The target is the protein with UniProt accession Q12XB4, or possibly one domain of it: MLDFVGLGLFDEKDISLKGLEKIHNADKVYVEFYTSILMGTDLEKMEMLYKKKITVLSREDVEQHAEDWLVDAKDSNVVFLTGGDTMVSTTHVDLRLRAADMGIKTTLIHGASIASAICGLSGLQNYRFGKSVTIPHPYVSNRGVRVVSQTPYDTIKNNIEAGLHTAVFLDIDKDKGYMTVNQAMEILLEVEGKLGEGVMVDRLAVGIARAGSPSPVVKADYIEALRDYYLGGPLHIVVIPAELHFVEAEALVKLAGAPEGILENID

The starting binder is a nanobody (VHH): EVQLVESGGGVVQPGGSLRLSCAASGFTVSYNYLYWYRQAAGIERELIASIYSYGSTYYVDSVKGRFTISRDNSENTMYLQMNSLRAEDTGLYYCARVKSTYDSSGYRRYYFDSWGQGTLVTVSS

Folding the sequences together gives this model.
Amino acid sequence: MLDFVGLGLFDEKDISLKGLEKIHNADKVYVEFYTSILMGTDLEKMEMLYKKKITVLSREDVEQHAEDWLVDAKDSNVVFLTGGDTMVSTTHVDLRLRAADMGIKTTLIHGASIASAICGLSGLQNYRFGKSVTIPHPYVSNRGVRVVSQTPYDTIKNNIEAGLHTAVFLDIDKDKGYMTVNQAMEILLEVEGKLGEGVMVDRLAVGIARAGSPSPVVKADYIEALRDYYLGGPLHIVVIPAELHFVEAEALVKLAGAPEGILENID
Amino acid sequence: EVQLVESGGGVVQPGGSLRLSCAASGFTVSYNYLYWYRQAAGIERELIASIYSYGSTYYVDSVKGRFTISRDNSENTMYLQMNSLRAEDTGLYYCARVKSTYDSSGYRRYYFDSWGQGTLVTVSS
Repeated sequence: MLDFVGLGLFDEKDISLKGLEKIHNADKVYVEFYTSILMGTDLEKMEMLYKKKITVLSREDVEQHAEDWLVDAKDSNVVFLTGGDTMVSTTHVDLRLRAADMGIKTTLIHGASIASAICGLSGLQNYRFGKSVTIPHPYVSNRGVRVVSQTPYDTIKNNIEAGLHTAVFLDIDKDKGYMTVNQAMEILLEVEGKLGEGVMVDRLAVGIARAGSPSPVVKADYIEALRDYYLGGPLHIVVIPAELHFVEAEALVKLAGAPEGILENID
Repeated sequence: EVQLVESGGGVVQPGGSLRLSCAASGFTVSYNYLYWYRQAAGIERELIASIYSYGSTYYVDSVKGRFTISRDNSENTMYLQMNSLRAEDTGLYYCARVKSTYDSSGYRRYYFDSWGQGTLVTVSS
């Protein structure tokens, strides 16, 4: 039997009681760290709390050599751990399909997902979110040209035109580090300067840091001001609201410190 | 000691081009906030272009599309490429290093920590 167990948002304590019970009853416990990062923990802390040895699987182990460890689930209890909720990536659905082809029963033990957490933290309605996007770190090409992706700008523009909010994920890179809300605002303003379409002019944004931690930060302001606001350590995420309903605007003012003037623009 | 030295100013006809240099010593130009200002006679210094620590660039509307700010880490120098120059671009051009700190409300406050002596640009027919 193969149990997929979500680890939640931040640290080893975010696992559900059901997830912990599955770990305790498991013959083998696997984890992957390549789709997500739990900033408040590490393997040693997880093994200490869960009282179980945990084997780390590489991307290759999961995507190319899954049968080598899935076979254990034919005759024993196997747990597969991932950050957030288990089915965030289409790769994990493929594992369930492979397991089914092998006659292995699978279960999902859900964890808290960042996709739902941003709604609760901001007060924005989940059904009013459009396509999400990631802002990649800018880079200098082999020809010495600075490359900044326009895709996040265009995604935000299209969502705003449709009356939909945008969840904006921020890039993680070995050398460039965890992108901050400040850097994300700089990038969006840079693209606005090139395009001149006005999408980022007087545009409200919501910066969120350390969702799921004991001390998350949620700050809403206009993009130019938010560029200069300190949210502290990683991980950061951005939400760009579209047209706000009154309750959403009230939530941003009262819960995220948005300028009170945004309430005057709501019908 | 932090020093900034501008060069490359001169006299040019309208429509011409100049490249200004800002040579830095006492710090590296990488990951610093660096600004170009200009000052016409009898007027306060005005910001014209900036390059932020992460490499984002910003221009005032009057120079967008004509001026380009850049930096070269190997030469520890910031540049301002000025094309399609106009008479109103005449002035003394300064480079500056800007630093920031966070105030008690959590917002960045910027302050100038170093200025160059300036280089004169004259655009006349």

All structures and binding effects here are computed, and none has been measured.

## Step 1: G55E, Y58M, Y107R

Between the starting nanobody, our first template, and its G55E/Y58M/Y107R variant, neither is predicted to be the better binder. Both fare poorly and neither docks convincingly, so these changes in CDR2 and CDR3 leave no contacts to interpret. The template stays.

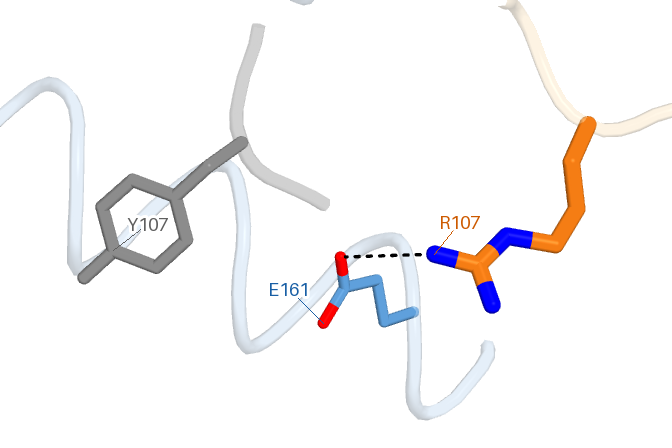
Y107R near target E161, with the old binder overlaid on the new pose, the old side chain gray, the new one orange and the target residue blue. In every panel, a dashed line is a polar contact in that particular model; the description keeps to bonds found in a majority of the models.

## Step 2: Y107L, Y110K

The Y107L/Y110K variant is modelled as an equally poor binder. Trading two CDR3 tyrosines for leucine and lysine still gives no reliable placement on the target, and neither change is kept.

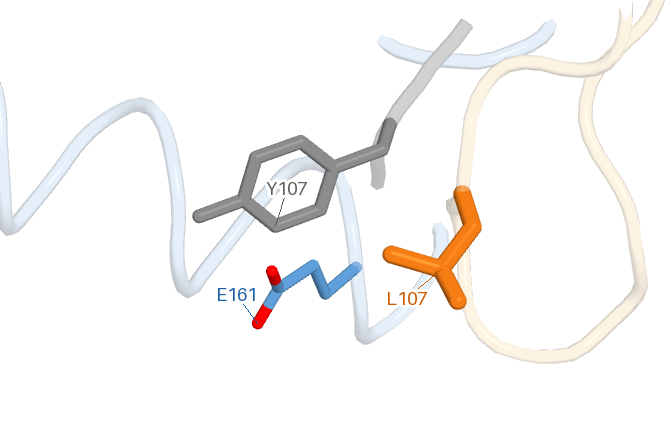
Y107L near target E161, with the old binder overlaid on the new pose.

## Step 3: Y31S, S100Y, S114H

Introduced together, Y31S, S100Y and S114H greatly improve predicted binding. The nanobody now adopts a credible pose, yet S31 in CDR1 and Y100 and H114 in CDR3 make no lasting contact with the target. The effect may be indirect, perhaps through loop shape, and no single change can take the credit. This variant becomes the template.

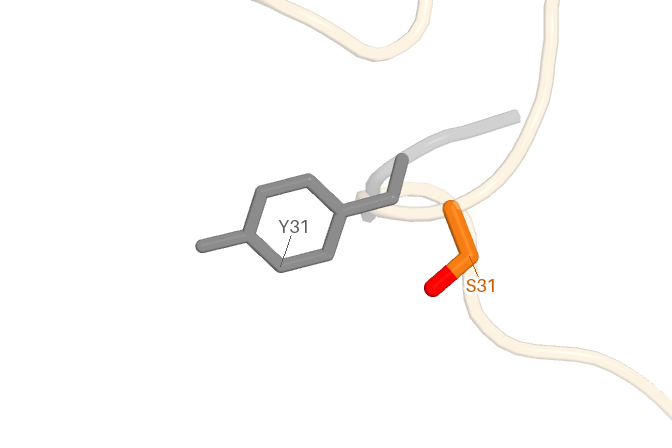
Y31S, with no target residue near enough to show.

## Step 4: S50R, S105E, R109T

For S50R, S105E and R109T, the computed consequence is a large loss in binding. In CDR2, S50 has no regular partner, whereas R50 brings a positive charge close to target R227. In CDR3, position 105 only grazes target Y229 and position 109 has no stable contact, before or after.

Binder Y52 also comes off target R227, and binder Y58 loses its hydrogen bond to the target E186 backbone and its packing against L189. Charge repulsion is a plausible cause, though the other two changes may contribute. All three are dropped.

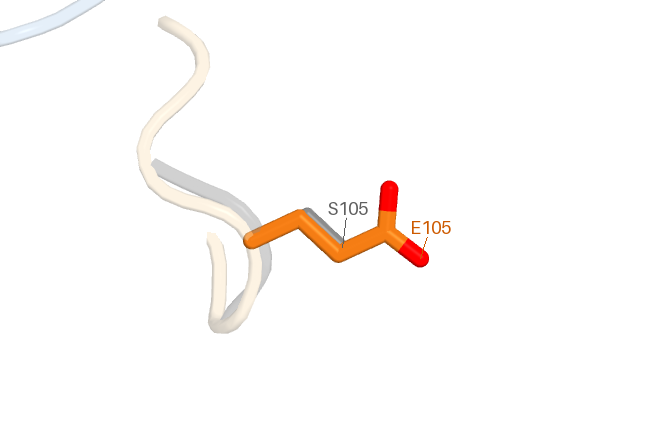
S105E, with no target residue within drawing range.

## Step 5: T57W

After T57W, the nanobody is expected to bind much more loosely. This CDR2 threonine just brushes target E190, while tryptophan rests against it, and binder S56 gains contacts with target E186.

However, hydrogen bonds disappear along the loop: from the binder's G55 backbone to target R146, from S56 to target E190, and from Y58 to the target E186 backbone. The bulky indole seems to gain its packing by displacing its neighbours. The template keeps T57.

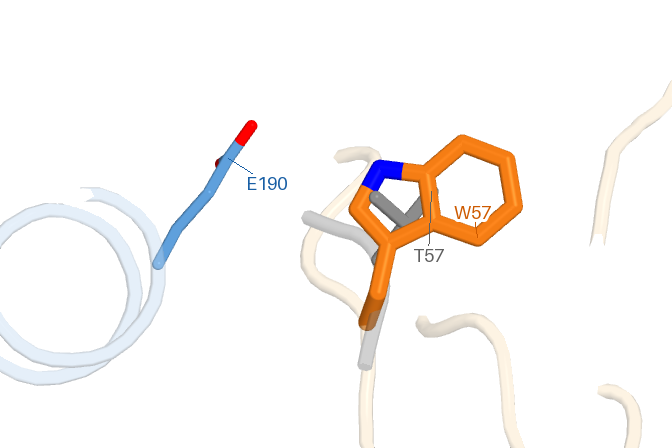
T57W beside target E190.

## Step 6: K99T, R109T

Between the template and the K99T/R109T variant, the better predicted binder is the template, which stays. Neither CDR3 position holds a contact with the target in either design. Elsewhere, binder Y33 gains a hydrogen bond to target E186, and binder Y52 stops packing against target R227. Removing two positive charges might alter the loop or longer-range electrostatics, but the contacts give no clear explanation.

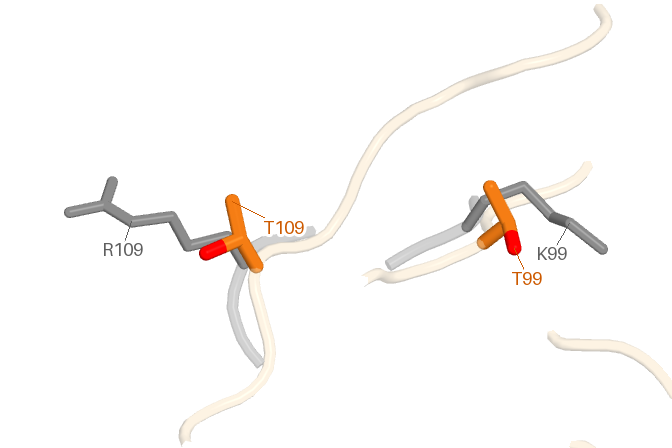
K99T and R109T, with no target residue close enough to appear.

## Step 7: K99E, S105E

The K99E/S105E variant is modelled as a severely weakened binder. Like the residues they replace, E99 has no consistent partner and E105 only skims target Y229. The losses appear in CDR2, where G55 lets go of target R146 and Y58 of target E186 and L189.

As in steps 4 and 6, CDR3 becomes more negative, which may be unfavorable, although none of these steps isolates that effect. The template is unchanged.

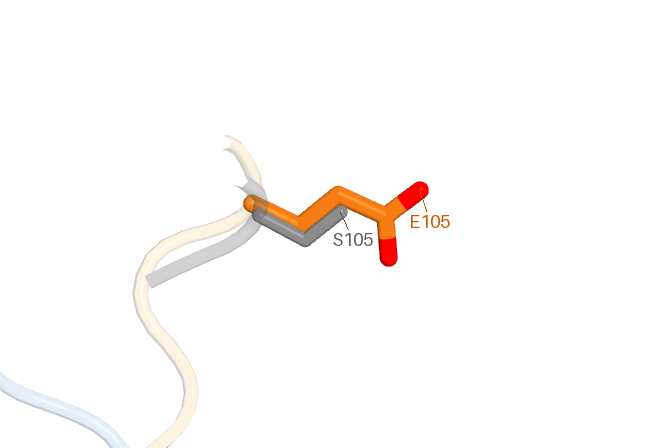
S105E, with no target residue nearby to draw.

## Step 8: Y58W

Placed in the template, Y58W sharply impairs predicted binding. The CDR2 tyrosine hydrogen-bonds to the backbone of target E186 and lies against L189. Tryptophan keeps neither contact, and the bond from binder S56 to target E190 goes too. The larger ring probably fits this helical surface poorly, and the change is discarded.

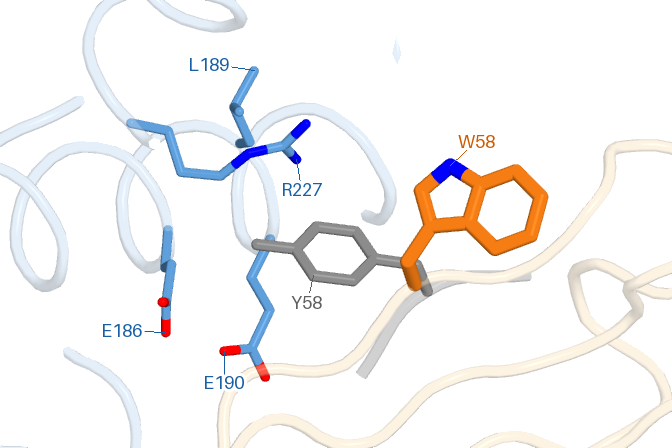
Y58W with target E186, L189, E190 and R227.

## Step 9: S56T, T57Y

For S56T with T57Y, the computed result is a gain in binding. Binder S56 hydrogen-bonds to target E186 and E190 and leans on E190. T56 keeps the E186 bond and, with its extra methyl group, packs against target E186 and I187.

Where T57 hardly reaches the target, Y57 packs against and hydrogen-bonds to both E190 and K194, and its backbone also bonds to E190. These additions apparently outweigh the lost packing of binder Y52 on target R227. Tyrosine may suit this charged patch better than tryptophan because it is smaller and carries a hydroxyl, but the gain belongs to the pair. Both enter the template.

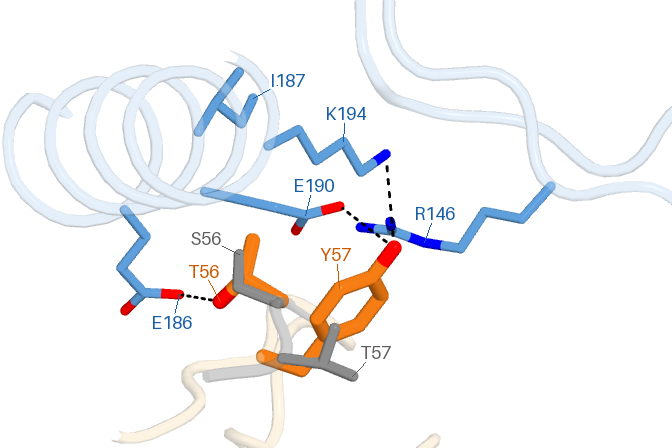
S56T and T57Y with target R146, E186, I187, E190 and K194.

## Step 10: S31D, Y57H, Y111H

After S31D, Y57H and Y111H, binding is expected to be far weaker. Binder positions 31 and 111 have no stable target contact either way. H57 still rests on target E190 but loses the tyrosine's hydrogen bonds and its reach to K194. The bond from binder G55 to target R146 also goes, as does the packing of binder Y107 on target K219.

The shorter side chain at 57 is the natural suspect, though the other changes could act indirectly. None is kept.

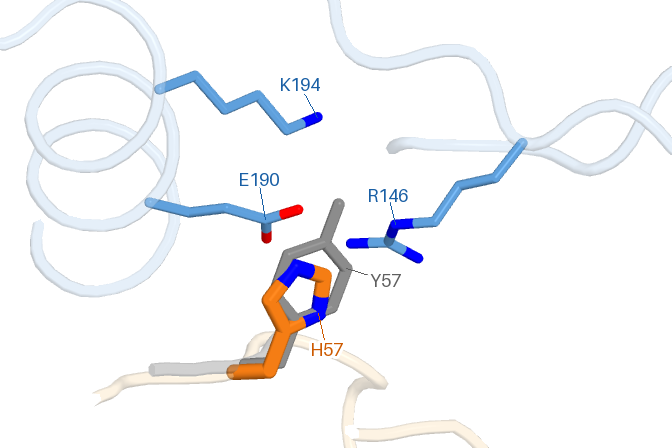
Y57H with target R146, E190 and K194.

## Step 11: Y52K

Of the template and its Y52K variant, the template is predicted to bind far better. In CDR2, Y52 lies against target E186 and hydrogen-bonds to target R227. Lysine forms a salt bridge with E186, but that puts its charge near the positive R227.

Binder T56 also shifts its packing from target E186 and I187 to E190, while binder Y57 meets target R146 and loses a hydrogen bond to E190. A neutral ring seems better suited to a site flanked by opposite charges. Y52 stays.

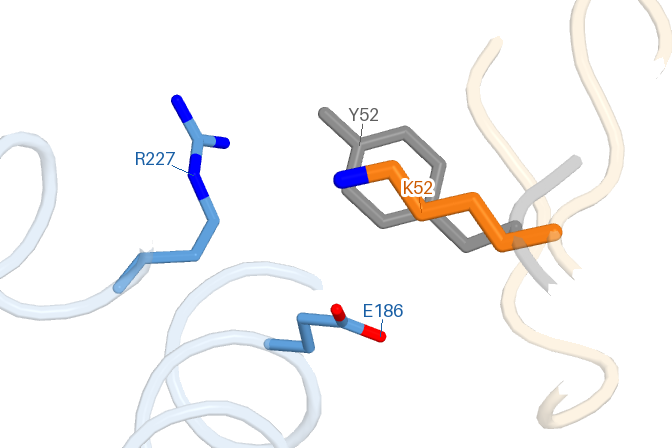
Y52K with target E186 and R227.

## Step 12: Y58F, S105T

The Y58F/S105T variant is modelled as an improved binder. In the current template, Y58 no longer holds the contacts described in step 8, whereas F58 settles against target E186, L189 and E190. T105, like serine, only grazes target Y229, and binder Y57 gives up a hydrogen bond to target E190.

Losing the hydroxyl plausibly lets the ring sit on the leucine and the glutamates' carbon chains, although a contribution from S105T cannot be excluded. Both changes join the template.

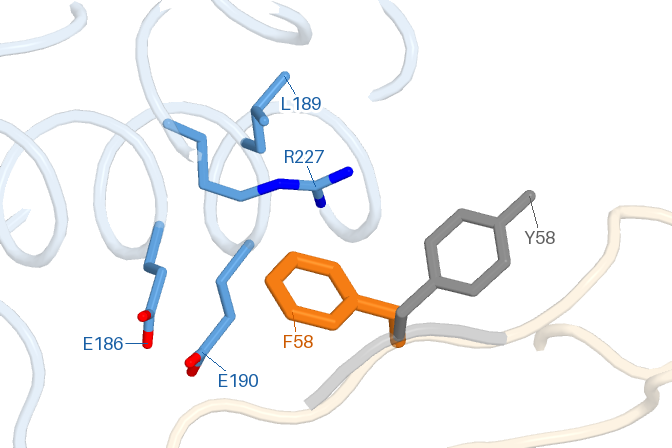
Y58F with target E186, L189, E190 and R227.

## Step 13: Y54T

Introducing Y54T greatly weakens predicted binding. This CDR2 tyrosine hydrogen-bonds to target H137 and nestles against H137, P138, Q183 and I187. Threonine instead bonds to target E186 and, through its backbone, R146.

Binder Y33, T56 and Y57 pick up contacts, but T56 loses its bond to target E186 and F58 comes off target E186 and E190. New polar contacts apparently cannot replace the ring's broad packing. The template keeps Y54.

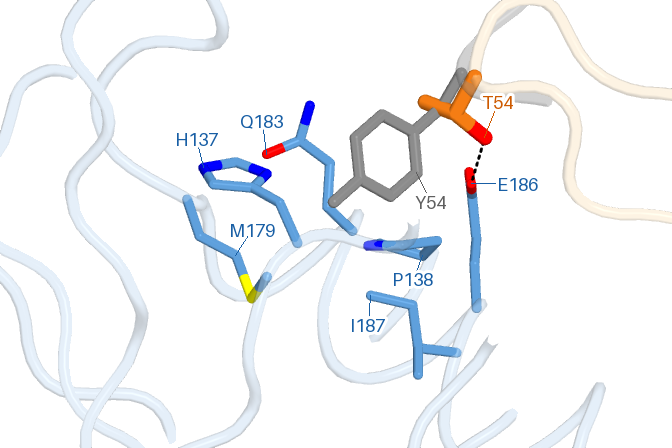
Y54T with target H137, P138, M179, Q183, E186 and I187.

## Step 14: Y52E, Y57H, R108N

After Y52E, Y57H and R108N, the nanobody is expected to bind far more loosely, and it no longer has a trustworthy pose. In the template, Y52 and Y57 rest on target E186 and E190, respectively. R108 in CDR3 packs against target N182 and D228, holding D228 with a salt bridge and a backbone-to-backbone hydrogen bond.

Asparagine cannot form that salt bridge, and E52 could repel target E186, but the three effects cannot be separated. The variant is dropped.

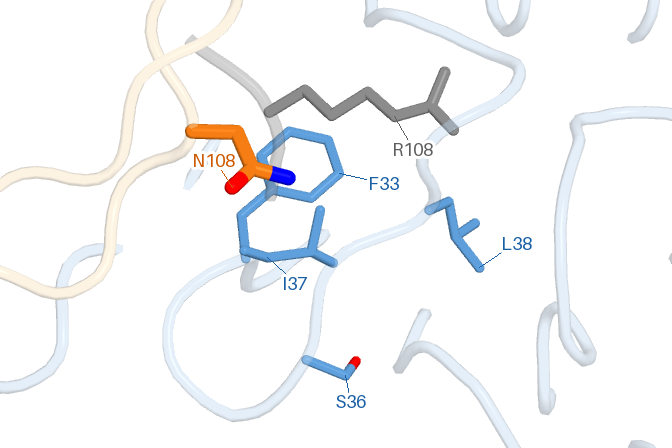
R108N near target F33, S36, I37 and L38, with the old binder overlaid on the new pose.

## The final design and what the target wants

The best design comes from step 12. It carries Y31S, S56T, T57Y, Y58F, S100Y, S105T and S114H, has a confidently modelled interface, and is predicted to bind far better than the start.

Final sequence: EVQLVESGGGVVQPGGSLRLSCAASGFTVSSNYLYWYRQAAGIERELIASIYSYGTYFYVDSVKGRFTISRDNSENTMYLQMNSLRAEDTGLYYCARVKYTYDSTGYRRYYFDHWGQGTLVTVSS

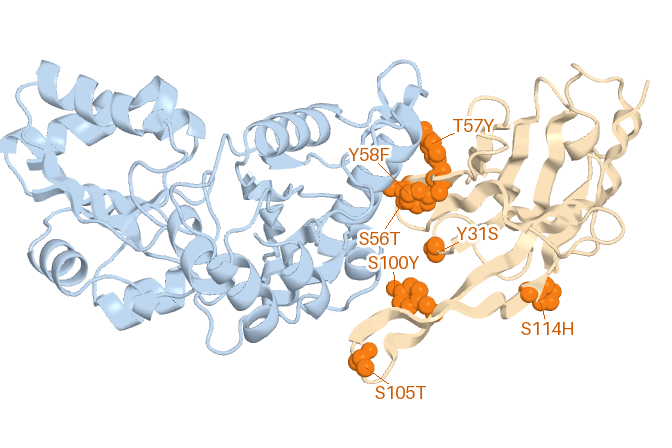
The final complex, with the target pale blue, the binder pale orange and side chains that differ from the start as orange spheres.

The predictions favor an aromatic CDR2 against the target helix bearing E186, I187, L189 and E190. That means tyrosines at 52, 54 and 57, phenylalanine at 58, and a compact, hydrogen-bonding threonine at 56. Y54 also reaches target H137 and P138, the G55 backbone bonds to target R146, and framework K64 rests on target G193.

CDR3 supplies a second patch, less directly tested. Binder Y102 packs against target Y230, and binder G106 pairs with that residue's backbone. Binder Y107 bonds to target K219 and D221 while lying against A225 and Y229, and binder R108 and Y110 both engage target D228. This suggests retaining the tyrosines and the positive charge at 108, along with S31, Y100 and H114, which arrive together with the credible pose.

The predictions disfavor tryptophan at binder position 57 or 58, lysine at 52 and threonine at 54. More tentatively, they argue against histidine at 57, positive charge beside target R227 and a more negative CDR3.